Scientist: The target is an HMA domain-containing protein from Marinobacterium: MTHEYHFNLVGVSCGGCVKTIETRFAASGEVASAEFDLASKTVIVRTAASSEAIIDLIQDAGYNARLEE

The starting antibody Fv is: VH: QVQLQESGPGLVAPSQSLSITCTVSGFSVKDSRFNWVRQPPGKGLEWLGMIGISGRTNYNSALKSRLSISKDNSKSQVFLKMNSLHTDDTARYYCARIVYGFIEYWGQGTTVTVSS VL: DIVLTQSPASLSASVGETVTITCRASGNIQKFIAWYQQKQGKSPQLLVYYNDDLADGVPSRFSGSGSGTQYSLKINSLQPDDFGSYYCQHSAGESTFGGGTKLEIK

Backbone model:
Amino acid sequence: MTHEYHFNLVGVSCGGCVKTIETRFAASGEVASAEFDLASKTVIVRTAASSEAIIDLIQDAGYNARLEE
Amino acid sequence: QVQLQESGPGLVAPSQSLSITCTVSGFSVKDSRFNWVRQPPGKGLEWLGMIGISGRTNYNSALKSRLSISKDNSKSQVFLKMNSLHTDDTARYYCARIVYGFIEYWGQGTTVTVSS
Amino acid sequence: DIVLTQSPASLSASVGETVTITCRASGNIQKFIAWYQQKQGKSPQLLVYYNDDLADGVPSRFSGSGSGTQYSLKINSLQPDDFGSYYCQHSAGESTFGGGTKLEIK
């Protein structure tokens, strides 16, 4: 089952930060799509994985995330 | 039933290495992230580093050259190693599970004294 | 590299009073802050996460607030069991704690 999660990104200030997260997402194989908006510091992630697994990937990339309610 | 329990050497001489084992029950080490945090006597909390699901680590930059964090998913254990100990490394050492980017569960901690 | 400056370093107050502990960040931390309580001789325990969400089992007389670089933990109607130390925390890659506030009840 594919989920759509909306995250607020923490510690992300530039395109290089997004590229680092995208590289981690790609390496995991768990992210079907990710749509970043740097101005609002958000990402929309489509995945079969849990939201906690996606947060852990963002944390492994050196940032943090909060799931939007 | 969630438990994190640190086991360390108690007393260690300066210049030696410290190894602490965190034994986990009630959660999967494979699917979890962990912090190591220490607290010198009478002082505040100091973050040492973390280990993620993939085994990637990140360390306190001031201590990075002396730290190593690893895990063994099959034994449900997380490990901290610190080299080249100083008396300033005397502290209570905690392992803690990270949920939502913050610590959800702290171990009881283990005291390590660095003294000759 | 975020630095958290926590104040006051120590605080004395009477049972029944309301106290506020502050945590100032060196940059915008986007409400991504947690608060911990540590009683004498015990491990820290999570009180508040995401600025204003109470951890399970935490009484509603605890509350977090703030935005940008300025954050607070408020304890209404102080109880004897609230004696101890309090820490704020932010994490984005590296993690950092505030220096702590020791709360003594008179």

All structures and outcomes here are predictions, with no binding measurements behind them.

Numbering sequentially along the heavy chain (HC) and light chain (LC), the first candidate changes HC Gly52 to Ile, HC Arg56 to Phe, HC Tyr100 to Phe and LC Phe32 to Gly. What do the originals touch?

Colleague: On the target, HC Arg56 salt-bridges Asp60 but sits near positive Arg24, HC Tyr100 grazes Glu52, and LC Phe32 packs against Val10, Asn64 and Arg66. HC Gly52 has no steady contact. The candidate ranks far worse than the start, with no reliable pose. Losing both a salt bridge and a packing ring may explain it.

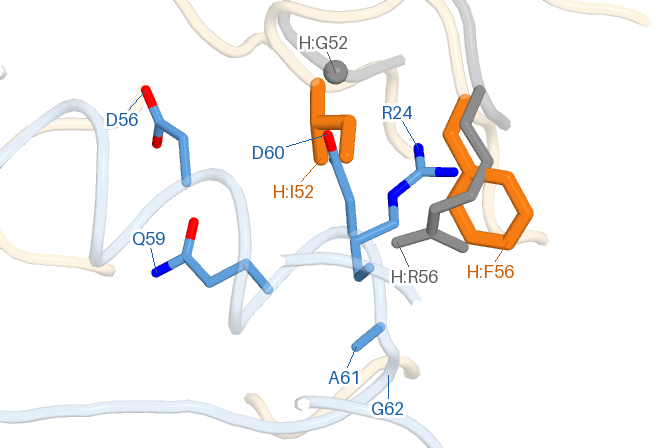
HC Arg56 to Phe and Gly52 to Ile, overlaid on the earlier pose near target Arg24 and Asp60 (old side chains gray, new orange, target blue). Each close-up shows one of several predicted models, with close polar atoms joined by dashes; the text goes by what most predictions agree on, which may be fewer bonds.

Scientist: What about HC Ile53 to Glu, with LC Phe32 to Leu, Ser91 to Asp and Ala92 to Ser?

Colleague: HC Ile53 rests against target Asp56. LC Phe32 and Ala92 touch target Val10, and LC Ser91's backbone hydrogen-bonds to target Asn64. The set is predicted to be very harmful, leaving the placement uncertain. Glutamate beside target Asp56 could be repelled, though no replacement is isolated.

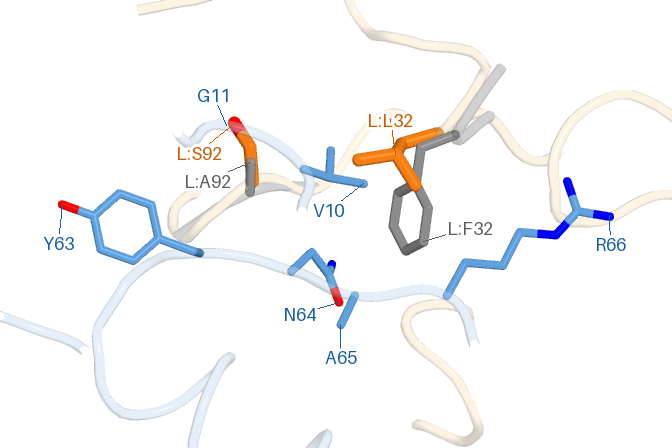
LC Phe32 to Leu and Ala92 to Ser, overlaid near target Val10 and Asn64.

Scientist: And HC Arg56 to Tyr with HC Asn58 to Arg?

Colleague: HC Arg56 pairs with target Asp60, while HC Asn58 holds nothing steadily. This ranks better and becomes the running best. The tyrosine hydrogen-bonds to target Asp56's side chain and backbone and packs along Asp56, Gln59 and Asp60. The new arginine bonds to Asp60's backbone. Moving the positive charge may ease repulsion from target Arg24, but the credit is shared.

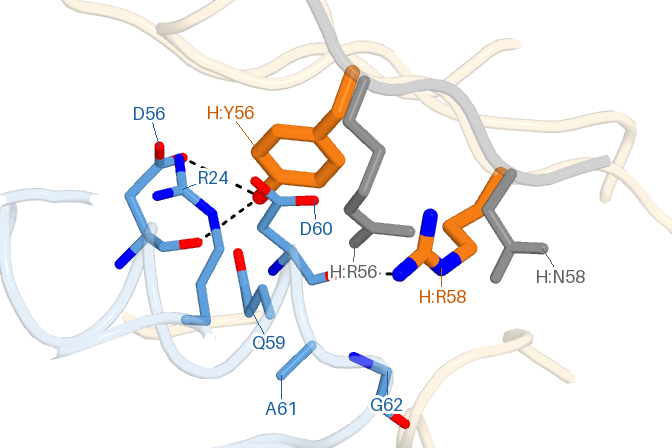
HC Arg56 to Tyr and Asn58 to Arg near target Arg24, Asp56 and Asp60.

Scientist: From there, HC Gly52 to Lys, HC Tyr56 to Phe, LC Phe32 to Ser and LC Ala92 to Ser?

Colleague: HC Gly52 skims target Asp56, which HC Tyr56 hydrogen-bonds, and both LC residues lie against target Val10. The combination is expected to reduce affinity greatly, and no dependable pose emerges. Removing the tyrosine's hydroxyl and adding polarity beside a valine are both plausible causes.

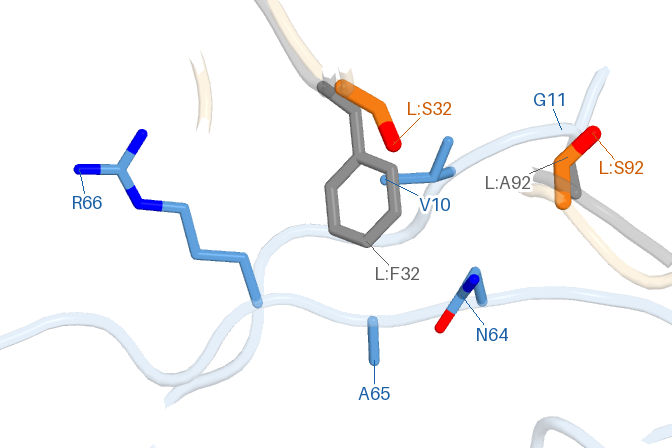
LC Phe32 to Ser and Ala92 to Ser, overlaid near target Val10 and Arg66.

Scientist: How about LC Gln30 to Asn alone?

Colleague: The glutamine hydrogen-bonds to the backbone of target Leu9 and Gly11. Shortening it ranks far worse, with no settled pose. The amide may fall short in this setting, but no contacts confirm that.

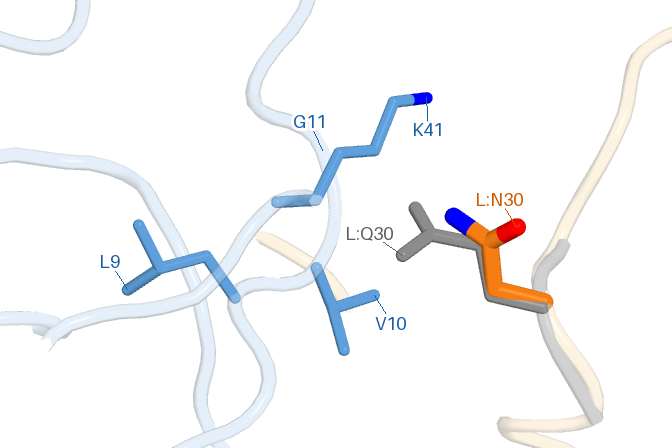
LC Gln30 to Asn, overlaid near target Leu9, Val10 and Gly11.

Scientist: And HC Tyr56 to Lys?

Colleague: The tyrosine lies along target Asp56, Gln59 and Asp60. Its replacement is predicted to be harmful. Lysine keeps none of those contacts, and LC Ala92 loses target Val10. Like the original arginine, it sits near target Arg24, suggesting that positive charge suits this spot poorly.

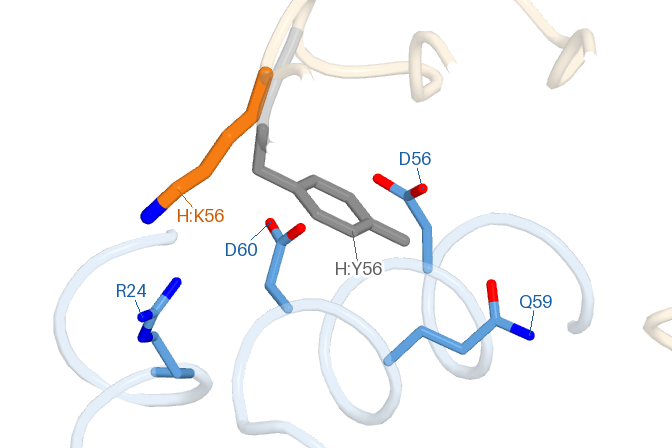
HC Tyr56 to Lys near target Arg24, Asp56 and Asp60.

Scientist: What of HC Tyr56 to Ile with LC Phe32 to Leu?

Colleague: The HC ring covers the target's helix around Asp56, and the LC ring covers target Val10, Asn64 and Arg66. The pair ranks far worse and cannot be placed with confidence. Branched side chains may not reproduce the rings' broad, flat packing.

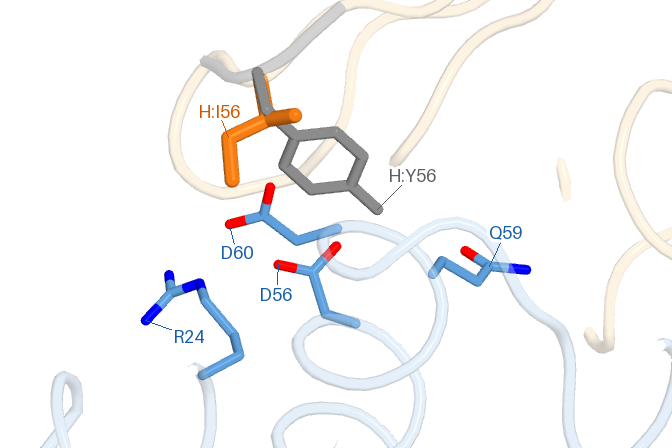
HC Tyr56 to Ile, overlaid near target Asp56, Gln59 and Asp60.

Scientist: Suppose we take HC Arg58 to Asp and LC Ala92 to Gly?

Colleague: The arginine bonds to target Asp60's backbone, and the alanine touches target Val10. This is predicted to be very harmful, with no trustworthy pose. Aspartate would bring negative charge toward Asp60, while glycine removes a packing methyl group. Either could matter.

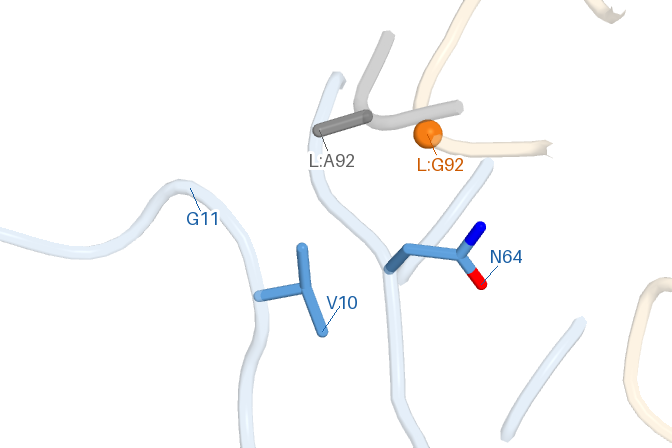
LC Ala92 to Gly near target Val10, Gly11 and Asn64.

Scientist: What about HC Ile98 to Thr, Val99 to Lys and Tyr100 to Arg, plus LC Gln30 to Asn?

Colleague: Of the HC trio, only Tyr100 brushes the target, at Glu52. LC Gln30 holds the backbone of target Leu9 and Gly11. This candidate is expected to enhance affinity greatly and becomes the running best. HC Arg100's backbone bonds to target Glu52, which HC Lys99 grazes, and HC Thr98 skims target Gln59. LC Asn30 bonds to target Leu9's backbone and packs against Val10.

Nearby, HC Arg33 trades its salt bridge with target Glu52 for one with Asp60 and gains a bond to Asp56's backbone. HC Gly101's backbone bonds to target Gln59, while HC Tyr56 loses its bonds to target Asp56. Positive charge may suit this acidic helix. Since LC Asn30 fared badly alone, its effect seems to depend on context.

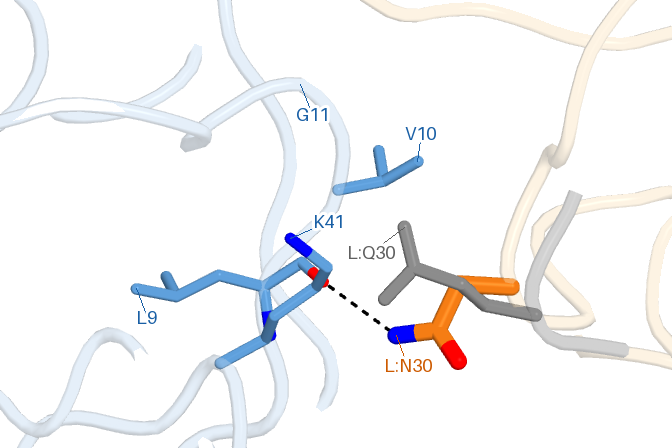
LC Gln30 to Asn near target Leu9, Val10 and Gly11.

Scientist: Then HC Gly52 to His, Ser54 to Trp and Arg58 to Asp, with LC Ser91 to Ile?

Colleague: All three HC residues lightly touch the target around Asp60, and LC Ser91's backbone bonds to target Asn64. The result ranks far worse. That backbone bond survives, the histidine bonds to target Asp56, and the tryptophan packs against target Glu30, Ala53 and Leu57. However, HC Asp58 sits near the like-charged target Asp60, HC Arg33 loses its Asp60 bridge and Asp56 backbone bond, and HC Ile53 loses its packing. The new bulk may displace more valuable contacts.

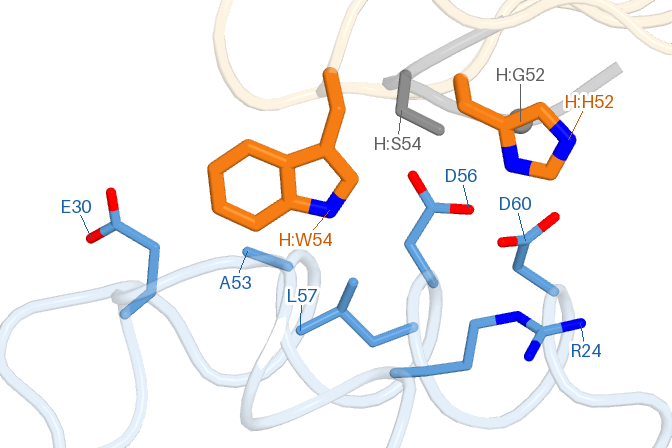
HC Ser54 to Trp and Gly52 to His near target Glu30, Ala53, Asp56 and Leu57.

Scientist: And HC Ser54 to Tyr, HC Arg100 to His, LC Asn30 to Leu and LC Tyr50 to Asn?

Colleague: In that order, the originals skim target Arg24, Asp56 and Asp60, bond to Glu52, hold Leu9 and Val10, and pack against Arg66. The set is predicted to be very harmful, with the pose unresolved. Leucine's inability to hydrogen-bond through its side chain is one possible factor.

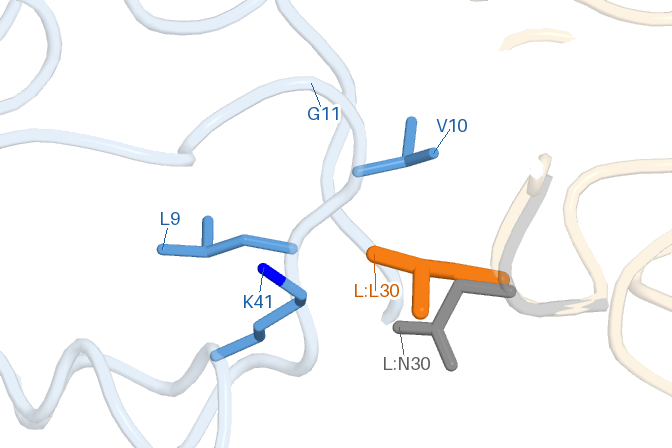
LC Asn30 to Leu, overlaid near target Leu9 and Val10.

Scientist: How do HC Arg33 to Tyr, HC Gly52 to Arg, LC Tyr50 to Trp and LC Asp53 to Met fare?

Colleague: HC Arg33 salt-bridges target Asp56 and Asp60, which HC Gly52 grazes. LC Tyr50 packs against target Arg66, and LC Asp53 pairs with its charge. A large reduction in affinity is expected, and no convincing pose appears, perhaps because charge pairs vanish from both chains.

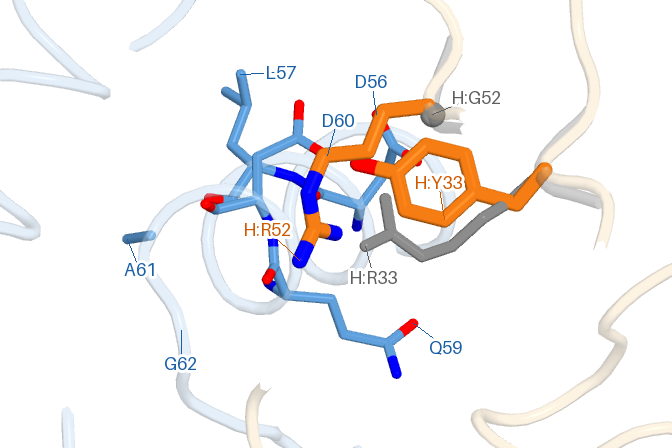
HC Arg33 to Tyr and Gly52 to Arg, overlaid near target Asp56 and Asp60.

Scientist: What about HC Phe34 to Val?

Colleague: The phenylalanine has no steady contact with the target. Replacing it is predicted to be helpful, giving a new running best. Valine makes no steady contact either, so its contacts don't explain the gain. It might reposition neighboring HC Arg33.

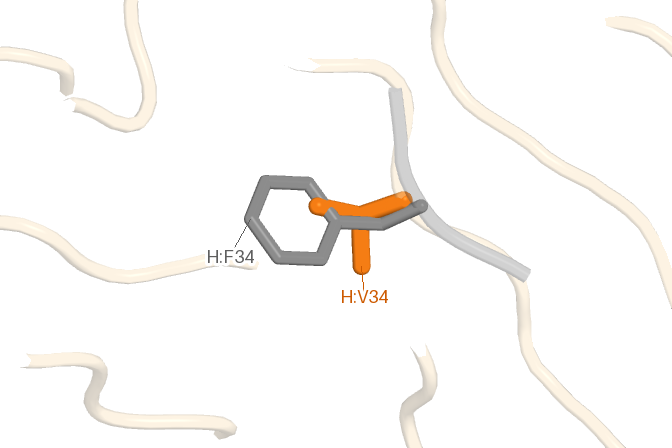
HC Phe34 to Val, with no target residue close enough to draw.

Scientist: And HC Ile53 to Thr, HC Tyr56 to Leu, LC Asn30 to Gly and LC Asp53 to Trp?

Colleague: HC Ile53 packs against target Ala53 and Asp56, and HC Tyr56 now bonds to target Arg24 and touches Asp60. LC Asn30 holds target Leu9 and Val10, and LC Asp53 bridges target Arg66. This ranks far worse. Threonine adds a bond to target Asp56, but leucine keeps only Asp60, glycine loses its contacts, and tryptophan merely packs against Arg66. Contacts with target Ala61 and Asn8 also go. The lost polar interactions probably outweigh the gain.

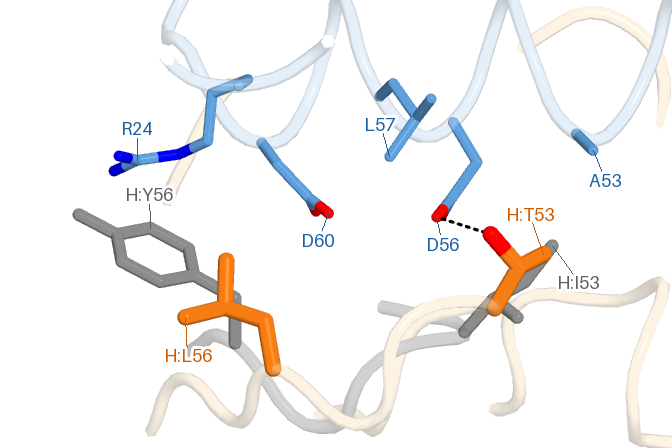
HC Ile53 to Thr and Tyr56 to Leu near target Arg24, Asp56 and Asp60.

Scientist: What does HC Arg33 to Lys do?

Colleague: The arginine bridges target Asp56 and Asp60, bonds to Asp56's backbone and packs against Gln59. Lysine is predicted to be very harmful. It keeps the bridges and packing but loses the backbone bond, and HC Tyr56 loses its bond to target Arg24. Arginine's forked, multi-donor tip seems to matter beyond its charge.

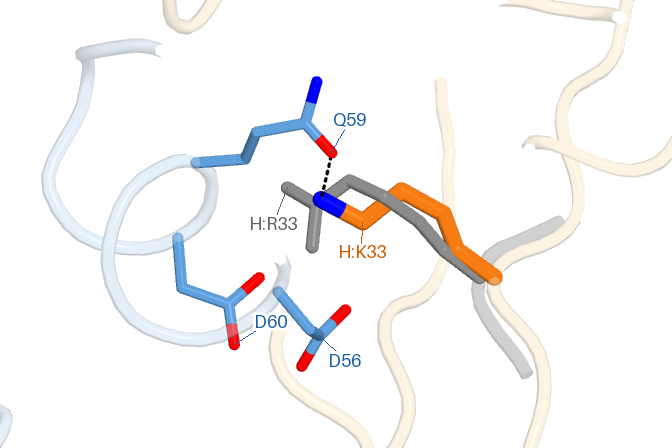
HC Arg33 to Lys near target Asp56, Gln59 and Asp60.

Scientist: And HC Lys30 to Ser, Tyr56 to Arg and Arg58 to Asn, with LC Phe32 to Leu?

Colleague: HC Lys30 has no steady partner. HC Tyr56 touches target Arg24 and Asp60, HC Arg58 bonds to the backbone of target Asp60 and Ala61, and LC Phe32 spans target Asn8 to Val10 and Asn64 to Arg66. The candidate ranks far worse, without a reliable pose. It reverses an earlier favorable pair and removes a broadly packed ring, and either may contribute.

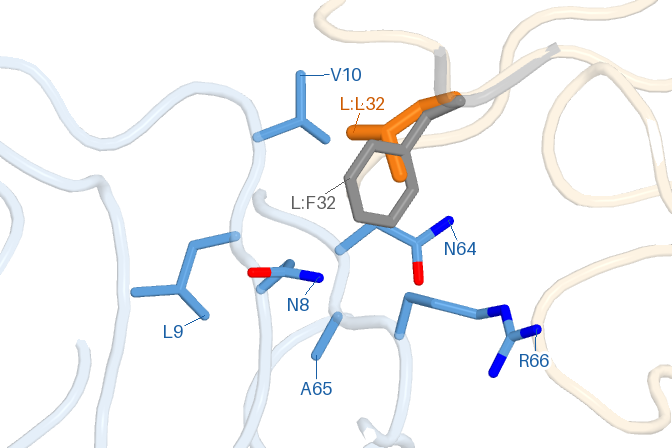
LC Phe32 to Leu, overlaid near target Val10, Asn64 and Arg66.

Scientist: Which design is best overall?

Colleague: The one carrying HC Val34, Tyr56, Arg58, Thr98, Lys99 and Arg100 with LC Asn30. It ranks far better than the start and has a confidently predicted interface: VH: QVQLQESGPGLVAPSQSLSITCTVSGFSVKDSRVNWVRQPPGKGLEWLGMIGISGYTRYNSALKSRLSISKDNSKSQVFLKMNSLHTDDTARYYCARTKRGFIEYWGQGTTVTVSS VL: DIVLTQSPASLSASVGETVTITCRASGNINKFIAWYQQKQGKSPQLLVYYNDDLADGVPSRFSGSGSGTQYSLKINSLQPDDFGSYYCQHSAGESTFGGGTKLEIK

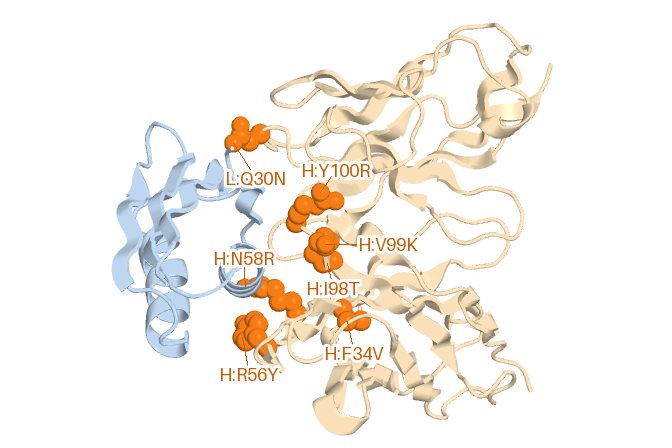
The final complex, with target pale blue, binder pale orange and changed side chains as orange spheres.

Scientist: So what does this target want?

Colleague: On its acidic helix, the predictions favor arginine at HC 33 for target Asp56 and Asp60, tyrosine at HC 56 beside target Arg24, and arginine at HC 58 as a donor to the target's backbone. They also favor HC Thr98, Lys99 and Arg100 together with LC Asn30, and the smaller valine at HC 34.

Across the target's strands, they favor an aromatic LC Phe32, with LC Tyr50 and acidic LC Asp53 meeting target Arg66, though these were only changed in groups. LC 91 and 93 supply backbone bonds to target Asn64 and Gly62. The predictions disfavor lysine at HC 33 or 56 and, less certainly, acids facing target Asp56 or Asp60 and bulk at HC 52 or 54.